# Shaping a minibinder against an EFR1 family ferrodoxin

A phenylalanine sits beside a tyrosine on a loop of our target, an EFR1 family ferrodoxin from Eubacteriales. Two aspartates follow close behind, putting aromatic surface next to negative charge.

Target sequence: MNSKIYYFSGTGNSLVVSNILKETLNGSKEVIPLAIHRKENNIDINEDILVIVFPVYFADVPDIIKSFVEKLNFNINTHIYAIATCNGVAGHSLFTIDKLLKKRGKKLSAGFLINMPGNALITPSDVEEERLKNQTNRVAEIAKCINNLEIGNIEGKTI

Starting minibinder, 92 residues: SDPDDYAGIFEFDLLDADGKVVRTLRIPFDAARVASKSRVGRRAMAESSPEDRAIFLLEIRLLLQDAARKIAKGDVSEDTRERTRFLDNLIR

Co-folded model of the target and the binder:
């Protein structure tokens, strides 16, 4: 199976998650910054698996992520996953992505939250190692679900 | 793509129900400064190709613009949802 991982990072958390995911997904996979497609009107998806990794601010989805999802054109029956990185509050952000996909006749197979609180700028090295280990373990759990093509819950608030 | 071009001022007009401008908000930004605030960002700026570095700065600029727009529209509570703290953390 082949996968495409589109990310939008900001301060780097979604890129870290995407790189760990690249190491843990089976088969052929490619990590791409979705901002390179910001001026395009259509983005063709030809992969078996699509993963969208994005940050949440103010319990909301950045506008560029919404615009990206609205441009997707699926040429095969792609299994679609989304991973939201947040600092405590994600709200209904993954449900927003699912809703946009449903307008295009698709849906999320599952949606995952990764809570990445704290200041990565200045952290004691033992605390940083524990945090990195926990994040890596969480991404490995998500990758296991994706590798099995599991259909699961969309995490977060439904409102 | 010059990284230094990713600093400036976002301007947002606030409109009333009739579409009339009530005031203009000006929110400064500096994507390179934001990149320097994290270990991942500092590594990306130091170790990436010029093209990859430009993409990283573009992502920060777009994120700052999205956040500034939402704050300007009042999508975040002034008392509890960290409007000033969020921008301070991103800009400082």
């Amino acid at each position: 199976m082949n996968s495409k991982i589109y990310y939008f990072s900001g301060t780097g958390n979604s890129l870290v998650v995407s790189n760990i995911l690249k190491e843990t997904l089976n088969g052929s996979k490619e990590v791409i910054p979705l901002a390179i497609h910001r001026k395009e009107n259509n983005i063709d998806i030809n992969e078996d698996i699509l993963v969208i990794v994005f940050p949440v601010y103010f319990a909301d989805v950045p506008d560029i992520i919404k615009s990206f999802v609205e441009k997707l054109n699926f040429n095969i029956n792609t299994h679609i996953y989304a991973i939201a990185t947040c600092n405590g509050v994600a709200g209904h952000s993954l449900f927003t992505i699912d809703k946009l996909l449903k307008k295009r006749g698709k849906k999320l197979s599952a949606g995952f939250l990764i809570n990445m609180p704290g200041n990565a700028l200045i952290t004691p090295s033992d605390v940083e190692e524990e945090r990195l280990k926990n994040q890596t373990n969480r991404v490995a759990e998500i990758a296991k679900c994706i590798n099995n093509l599991e259909i699961g819950n969309i995490e977060g608030k439904t409102i | 793509s010059d990284p230094d071009d990713y600093a400036g001022i976002f301007e947002f007009d606030l409109l009333d129900a009739d579409g009339k401008v009530v005031r203009t908000l000006r929110i400064p930004f500096d994507a390179a400064r934001v990149a320097s605030k994290s270990r991942v960002g500092r590594r990306a700026m130091a170790e990436s190709s010029p093209e990859d570095r430009a993409i990283f700065l573009l992502e920060i600029r777009l994120l700052l613009q999205d956040a500034a727009r939402k704050i300007a529209k009042g999508d975040v509570s002034e008392d509890t949802r960290e409007r000033t703290r969020f921008l301070d953390n991103l800009i400082r």

Every structure and binding outcome here is computed rather than measured. Each trial makes substitutions in the best design so far, and only improvements are carried forward.

## Trial 1: Val40 to Ala, Ala44 to Ile

Q: Would you expect these two helix 2 substitutions to destabilise the complex?

A: No, it is predicted to be stabilised, and both are kept. Val40 rests against target Gly12 and Val16, whereas alanine only grazes Thr11 and Val16. Ile44 reaches target Gly12 and Leu15, where Ala44 has no lasting contact. Moving hydrophobic bulk one turn along may improve the fit, though neither substitution is tested alone.

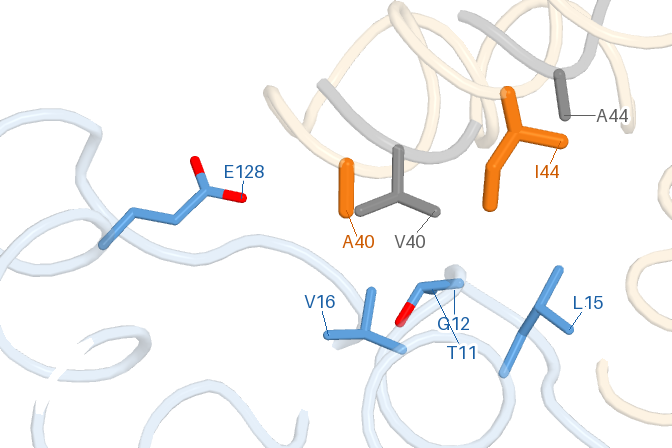
Val40 to Ala and Ala44 to Ile, old side chains gray and new ones orange, with target Thr11, Gly12, Leu15 and Val16 in blue. In every panel, a dashed line is a polar contact in that particular model; a bond that most other predictions lack is treated as absent in the text.

## Trial 2: Val76 to Ile, Glu82 to Tyr

Q: Suppose we introduce this pair. What happens to binding?

A: Predicted binding stays about the same, and neither is kept. Binder Val76, in a loop, and Glu82, on helix 4, both touch target Phe58, with Glu82 hydrogen bonding to its backbone. Their replacements lose these contacts, which therefore seem dispensable.

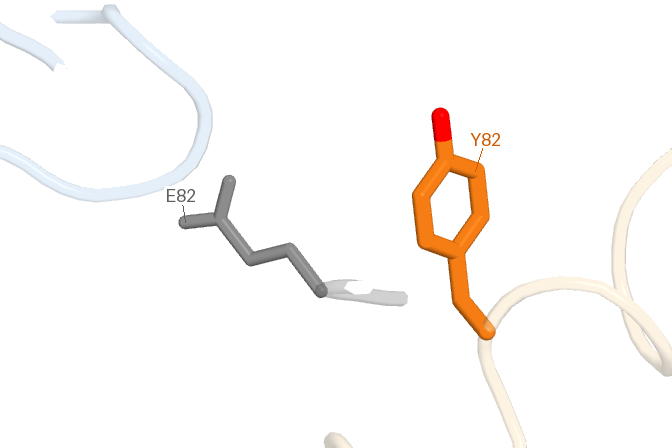
Glu82 to Tyr, with the old binder laid onto the new pose and no target residue near enough to draw.

## Trial 3: Leu64 to Tyr, Ile71 to Trp

Q: Do these two aromatics on helix 3 make the binder less effective?

A: Yes, it is predicted to bind less well, so both are dropped. Tyr64 only brushes target Thr11, Tyr57 and Leu121 from a previously unengaged position, while Trp71 loses the isoleucine's packing against target Phe58. Glancing contacts may be poor compensation for that loss.

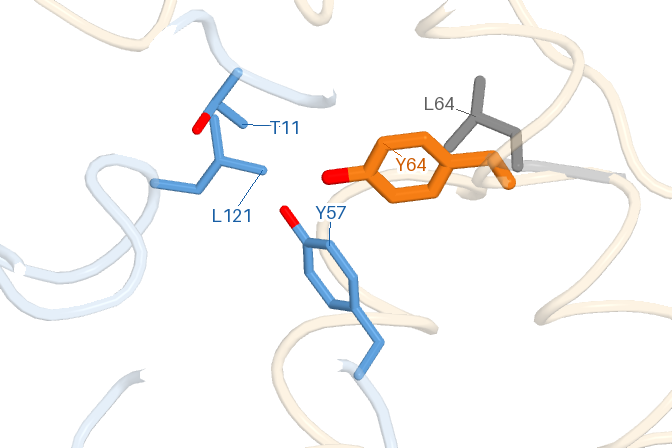
Leu64 to Tyr, with target Thr11, Tyr57 and Leu121.

## Trial 4: Glu59 to Pro, Leu63 to Val, Phe86 to Met

Q: Does this triple variant outperform the best design so far?

A: No, its predicted binding is far weaker. Pro59 and Val63 still meet target Phe8, Val63 trades target Gly10 for Leu121, and Met86 touches Tyr57 as well as Phe58. But the binder shifts, pulling its Phe56 off target Thr11 and Gly12, and its Ile44 off Leu15. Proline lacks a backbone hydrogen bond donor and may distort helix 3, although its effect is not isolated.

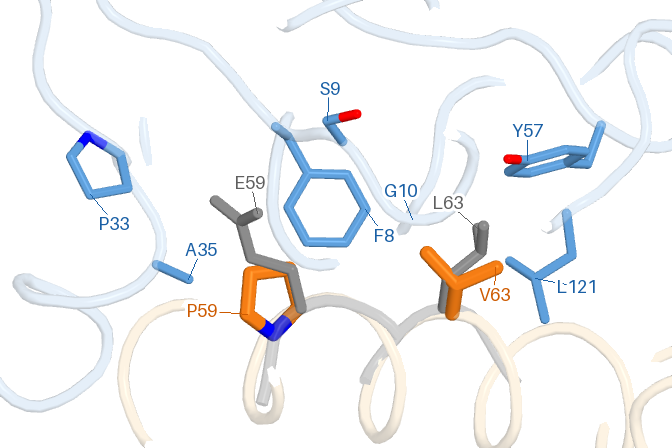
Leu63 to Val and Glu59 to Pro, with target Phe8, Gly10, Tyr57 and Leu121.

## Trial 5: Arg39 to Pro

Q: Would you expect Arg39 to Pro to destabilise the complex?

A: No, predicted stability is about unchanged, and arginine stays. Both side chains lie against target Glu128. This position is at the start of helix 2, where proline is generally easier to accommodate.

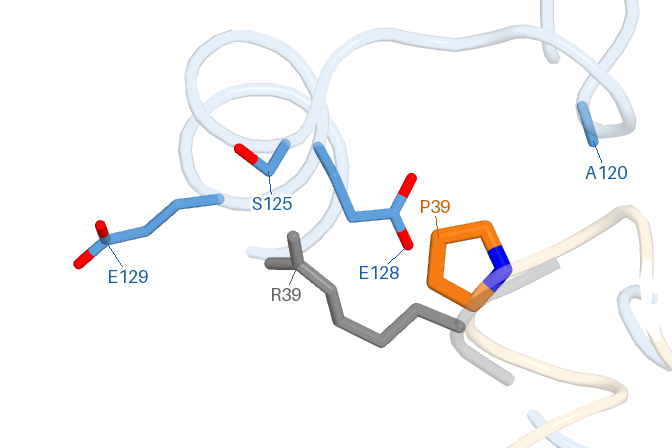
Arg39 to Pro, with target Ala120, Ser125, Glu128 and Glu129.

## Trial 6: Lys70 to Gln

Q: What happens to binding if we change Lys70 to Gln?

A: Predicted binding decreases, so lysine stays. From helix 3, it forms salt bridges with target Asp60 and Asp63 and a hydrogen bond to the Val61 backbone. Neutral glutamine holds none of these, and the binder shifts, suggesting that this acidic patch favors a long, positive side chain.

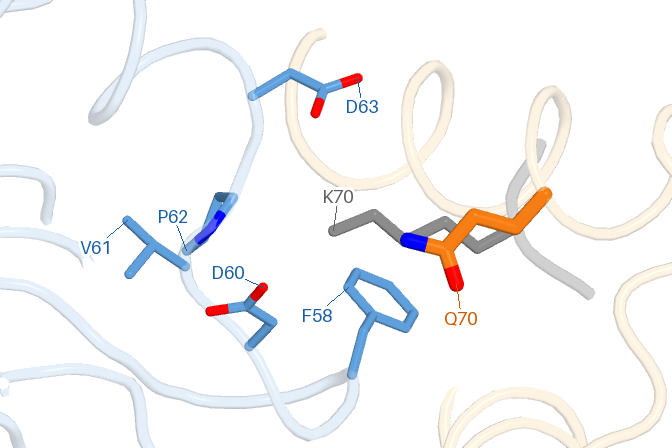
Lys70 to Gln, with target Asp60, Val61 and Asp63.

## Trial 7: Ser38 to Thr

Q: Does Ser38 to Thr render the binder less effective?

A: No, it is predicted to be about equally effective, and serine stays. This loop residue goes from skimming target Thr11 to hydrogen bonding with its backbone. Such a bond may gain little when it replaces one to water.

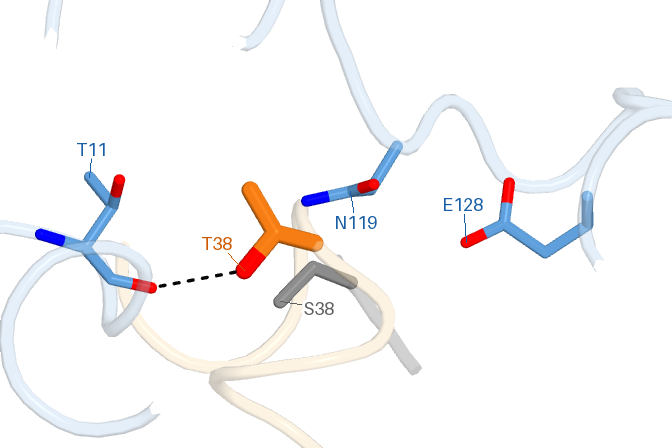
Ser38 to Thr, with target Thr11, Asn119 and Glu128.

## Trial 8: Gly41 to Gln, Ile44 to Leu

Q: Is it fair to say this helix 2 variant beats the best design so far?

A: No, it is predicted to fall far behind. Gln41 hydrogen bonds to the backbone of target Thr11, which glycine hardly reaches, while Leu44 keeps target Leu15 but loses Gly12. The binder moves, and its Lys70 loses the bridge to target Asp63. Added bulk at position 41 may displace the helix, though the leucine could also contribute.

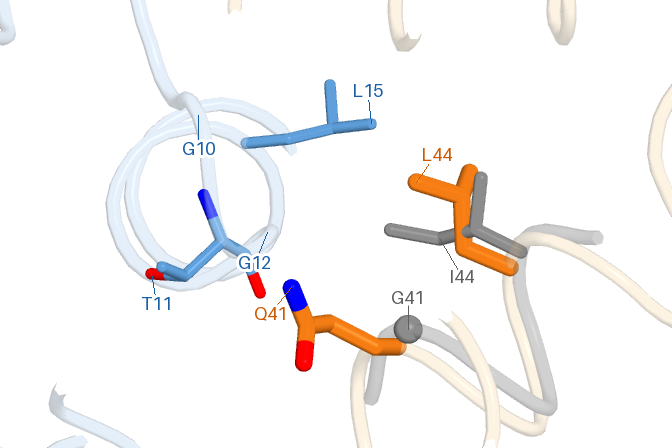
Gly41 to Gln and Ile44 to Leu, with target Thr11, Gly12 and Leu15.

## Trial 9: Lys37 to Arg, Asp66 to Leu

Q: Would you expect these substitutions to destabilise the complex?

A: Yes, a large destabilisation is predicted. Arg37 adds only a faint touch on target Leu121. Binder Asp66, on helix 3, sits against target Pro62 and Asp63, hydrogen bonding to the latter's backbone despite their like charges. Leucine cannot make that bond and meets target Phe58 instead. The binder shifts, breaking salt bridges from its Arg69 to target Asp63 and its Lys70 to Asp60.

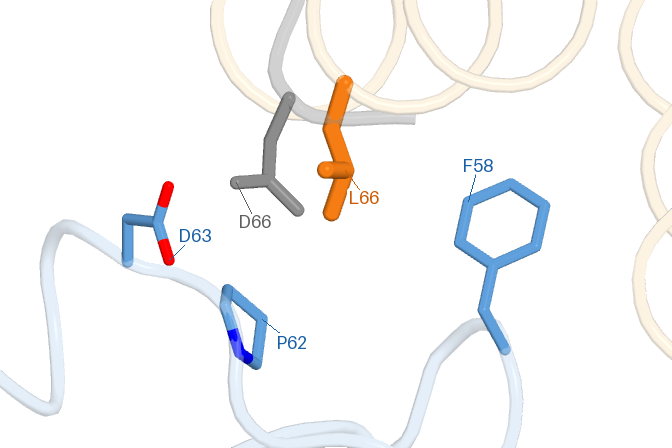
Asp66 to Leu, with target Phe58, Pro62 and Asp63.

## Trial 10: Pro3 to Tyr, Ile55 to Trp, Asp66 to Phe

Q: Suppose we introduce these three aromatics. What happens to binding?

A: Predicted binding falls sharply. Position 3 remains off the interface, and Trp55 adds target Ala35 to its Pro33 and Ile36 contacts. Phe66 retains packing against target Pro62 and Asp63 but loses the backbone bond, while binder Lys70 loses its links to Val61 and Asp63. Both variants lacking Asp66 suggest that its hydrogen bond outweighs the charge repulsion, though each carries other substitutions.

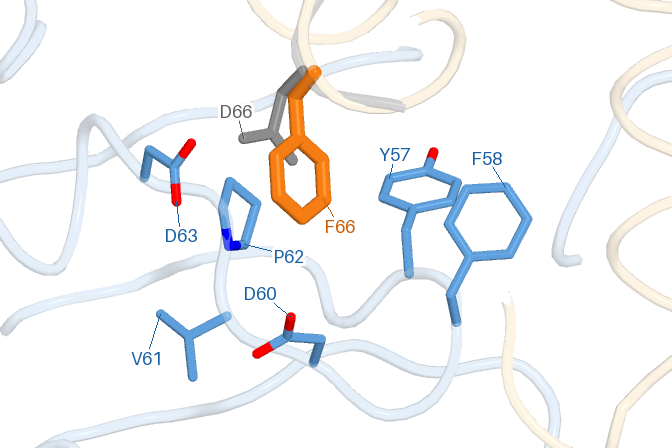
Asp66 to Phe, with target Val61, Pro62 and Asp63.

## Trial 11: Leu58 to Ile, Glu59 to Trp

Q: Does this helix 3 pair make the binder less effective?

A: Yes, far less effective in the prediction. Leu58 originally lies against target Arg38, and Glu59 against Phe8. The variant cannot be placed reliably on the target, so its contacts cannot explain the loss.

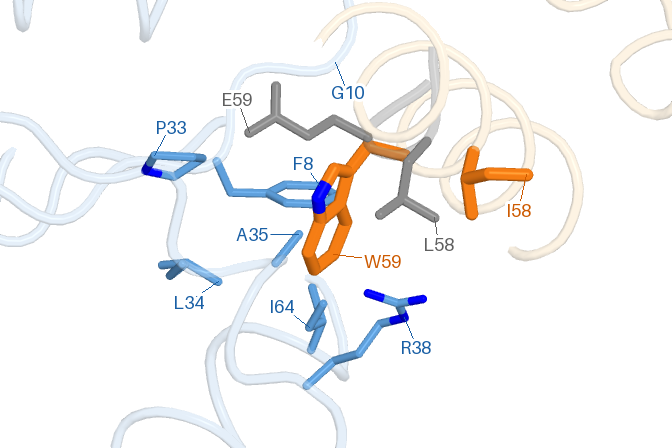
Glu59 to Trp and Leu58 to Ile, laid onto the earlier design's pose, with target Phe8, Ala35 and Arg38.

## Trial 12: Arg39 to Glu, Lys70 to Asn, Asn89 to Trp

Q: Does this combination outperform the best design so far?

A: No, it is predicted to underperform, leaving the trial 1 design in place. Trp89 gains packing against target Leu121 and Ile122, but Glu39 leaves target Glu128, Asn70 loses the lysine's salt bridges and backbone bond, and the binder shifts. Losing Lys70 plausibly contributes, as in trial 6.

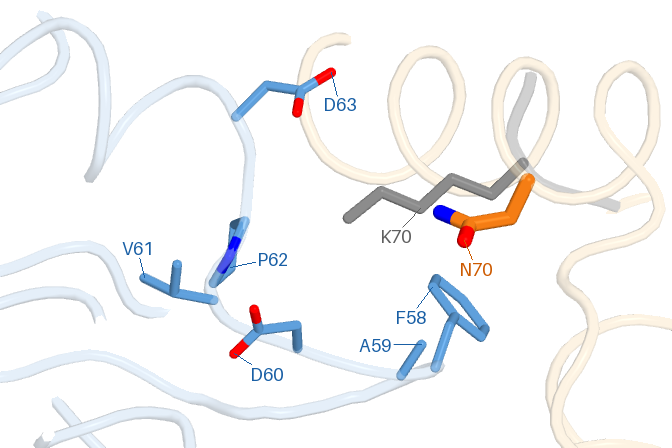
Lys70 to Asn, with target Phe58, Asp60, Val61 and Asp63.

## Trial 13: Ala67 to Met

Q: Would you expect Ala67 to Met to destabilise the complex?

A: No, it is predicted to be stabilised, and methionine is kept. Alanine on helix 3 touches only target Phe58, whereas methionine spans Tyr57 and Phe58. Its flexible, sulfur-containing chain probably fits well against both rings. Binder Arg83 also gains packing and a backbone hydrogen bond at Phe58, as binder Val76 lets go.

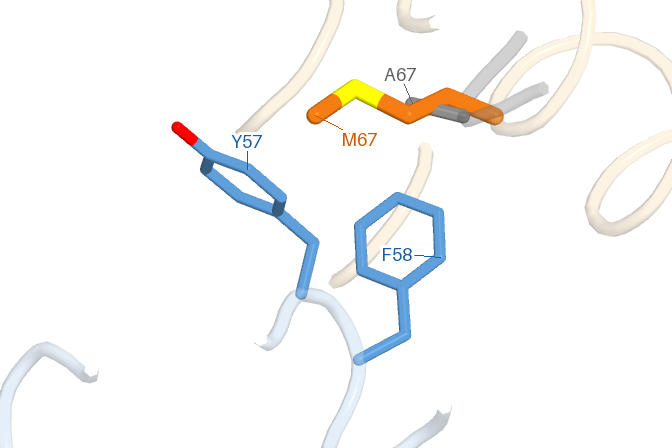
Ala67 to Met, with target Tyr57 and Phe58.

## Trial 14: Ala7 to Asp, Leu63 to Met, Asp79 to Ile

Q: What happens to binding when these three go in together?

A: Predicted binding increases, and all three are kept. Met63 meets target Phe8, Gly10 and Tyr57 just as leucine does, and positions 7 and 79 have no persistent target contact before or after. Binder Asp4 and Asp5 gain salt bridges to target Arg38, which may help, but no single substitution can take the credit.

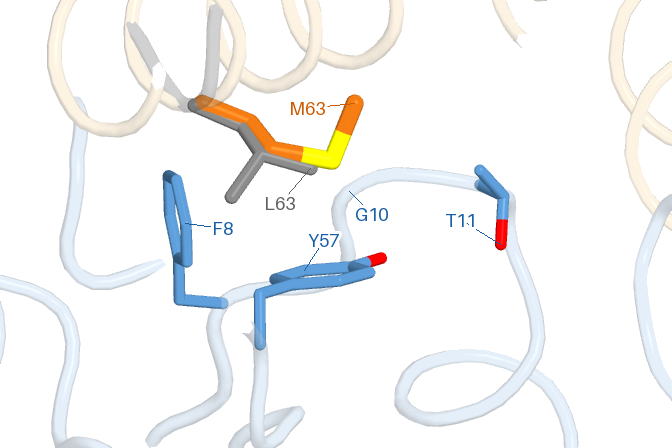
Leu63 to Met, with target Phe8, Gly10 and Tyr57.

## Trial 15: Met63 to Leu, Met67 to Ala, Lys73 to Ala

Q: Do these helix 3 substitutions render the binder less effective?

A: Yes, predicted binding is far weaker, and none is kept. Position 63 retains its partners and position 73 remains unengaged. Ala67, however, loses target Tyr57 and Phe58, while binder Ile71 leaves Phe58 and Arg83 loses its bond to that backbone. This fits the value of Met67 in trial 13, without assigning it the whole loss.

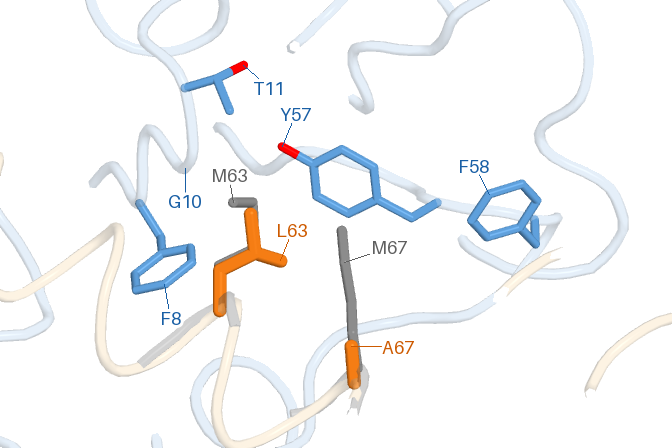
Met63 to Leu and Met67 to Ala, with target Phe8, Tyr57 and Phe58.

## Trial 16: Asp4 to Glu, Met63 to Phe, Ile79 to Glu

Q: Can we say this variant outperforms the best design so far?

A: No, predicted performance is on par, so it is not adopted. Phe63 keeps target Phe8, Gly10 and Tyr57, and position 79 stays off the interface. Glu4 loses the bridge to target Arg38, and binder Lys70 the one to Asp60, while binder Glu59 gains target Tyr7. Neither lost bridge seems essential here.

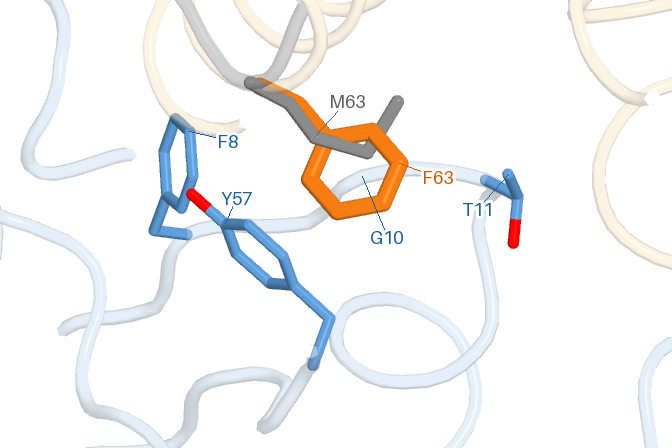
Met63 to Phe, with target Phe8, Gly10 and Tyr57.

## What this target wants from a binder

The overall best is the trial 14 design, predicted to bind far better than the start. It carries Ala7 to Asp, Val40 to Ala, Ala44 to Ile, Leu63 to Met, Ala67 to Met and Asp79 to Ile.

Final sequence: SDPDDYDGIFEFDLLDADGKVVRTLRIPFDAARVASKSRAGRRIMAESSPEDRAIFLLEIRLMLQDMARKIAKGDVSEITRERTRFLDNLIR

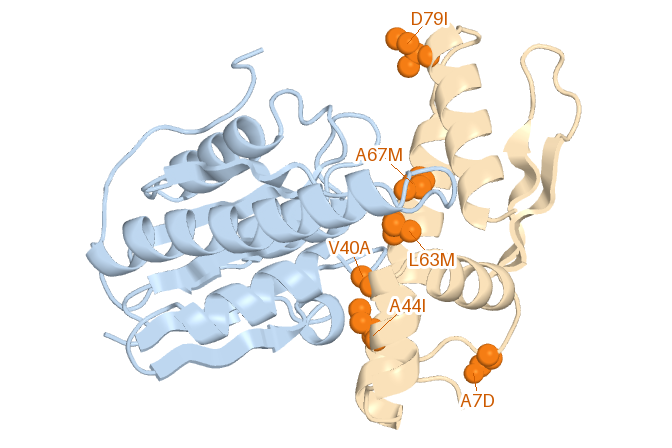
The final complex, target pale blue and binder pale orange, with side chains that differ from the start as orange spheres.

The predictions favor an interface carried by helix 3. Methionine at binder position 67 covers target Tyr57 and Phe58, while position 63 accommodates sizeable hydrophobic side chains against Phe8, Gly10 and Tyr57. Beside them, binder Asp66 bonds to the target Asp63 backbone, and binder Lys70 brings positive charge to Asp60 and Asp63.

At the edges, the predictions favor small Ala40 paired with hydrophobic Ile44 near target Gly12 and Leu15, and possibly acidic residues near target Arg38. They disfavor neutral amides at binder position 70. Less certainly, because these substitutions come in groups, they also disfavor hydrophobic residues at 66, proline or tryptophan at 59, and added bulk at 41 or 71.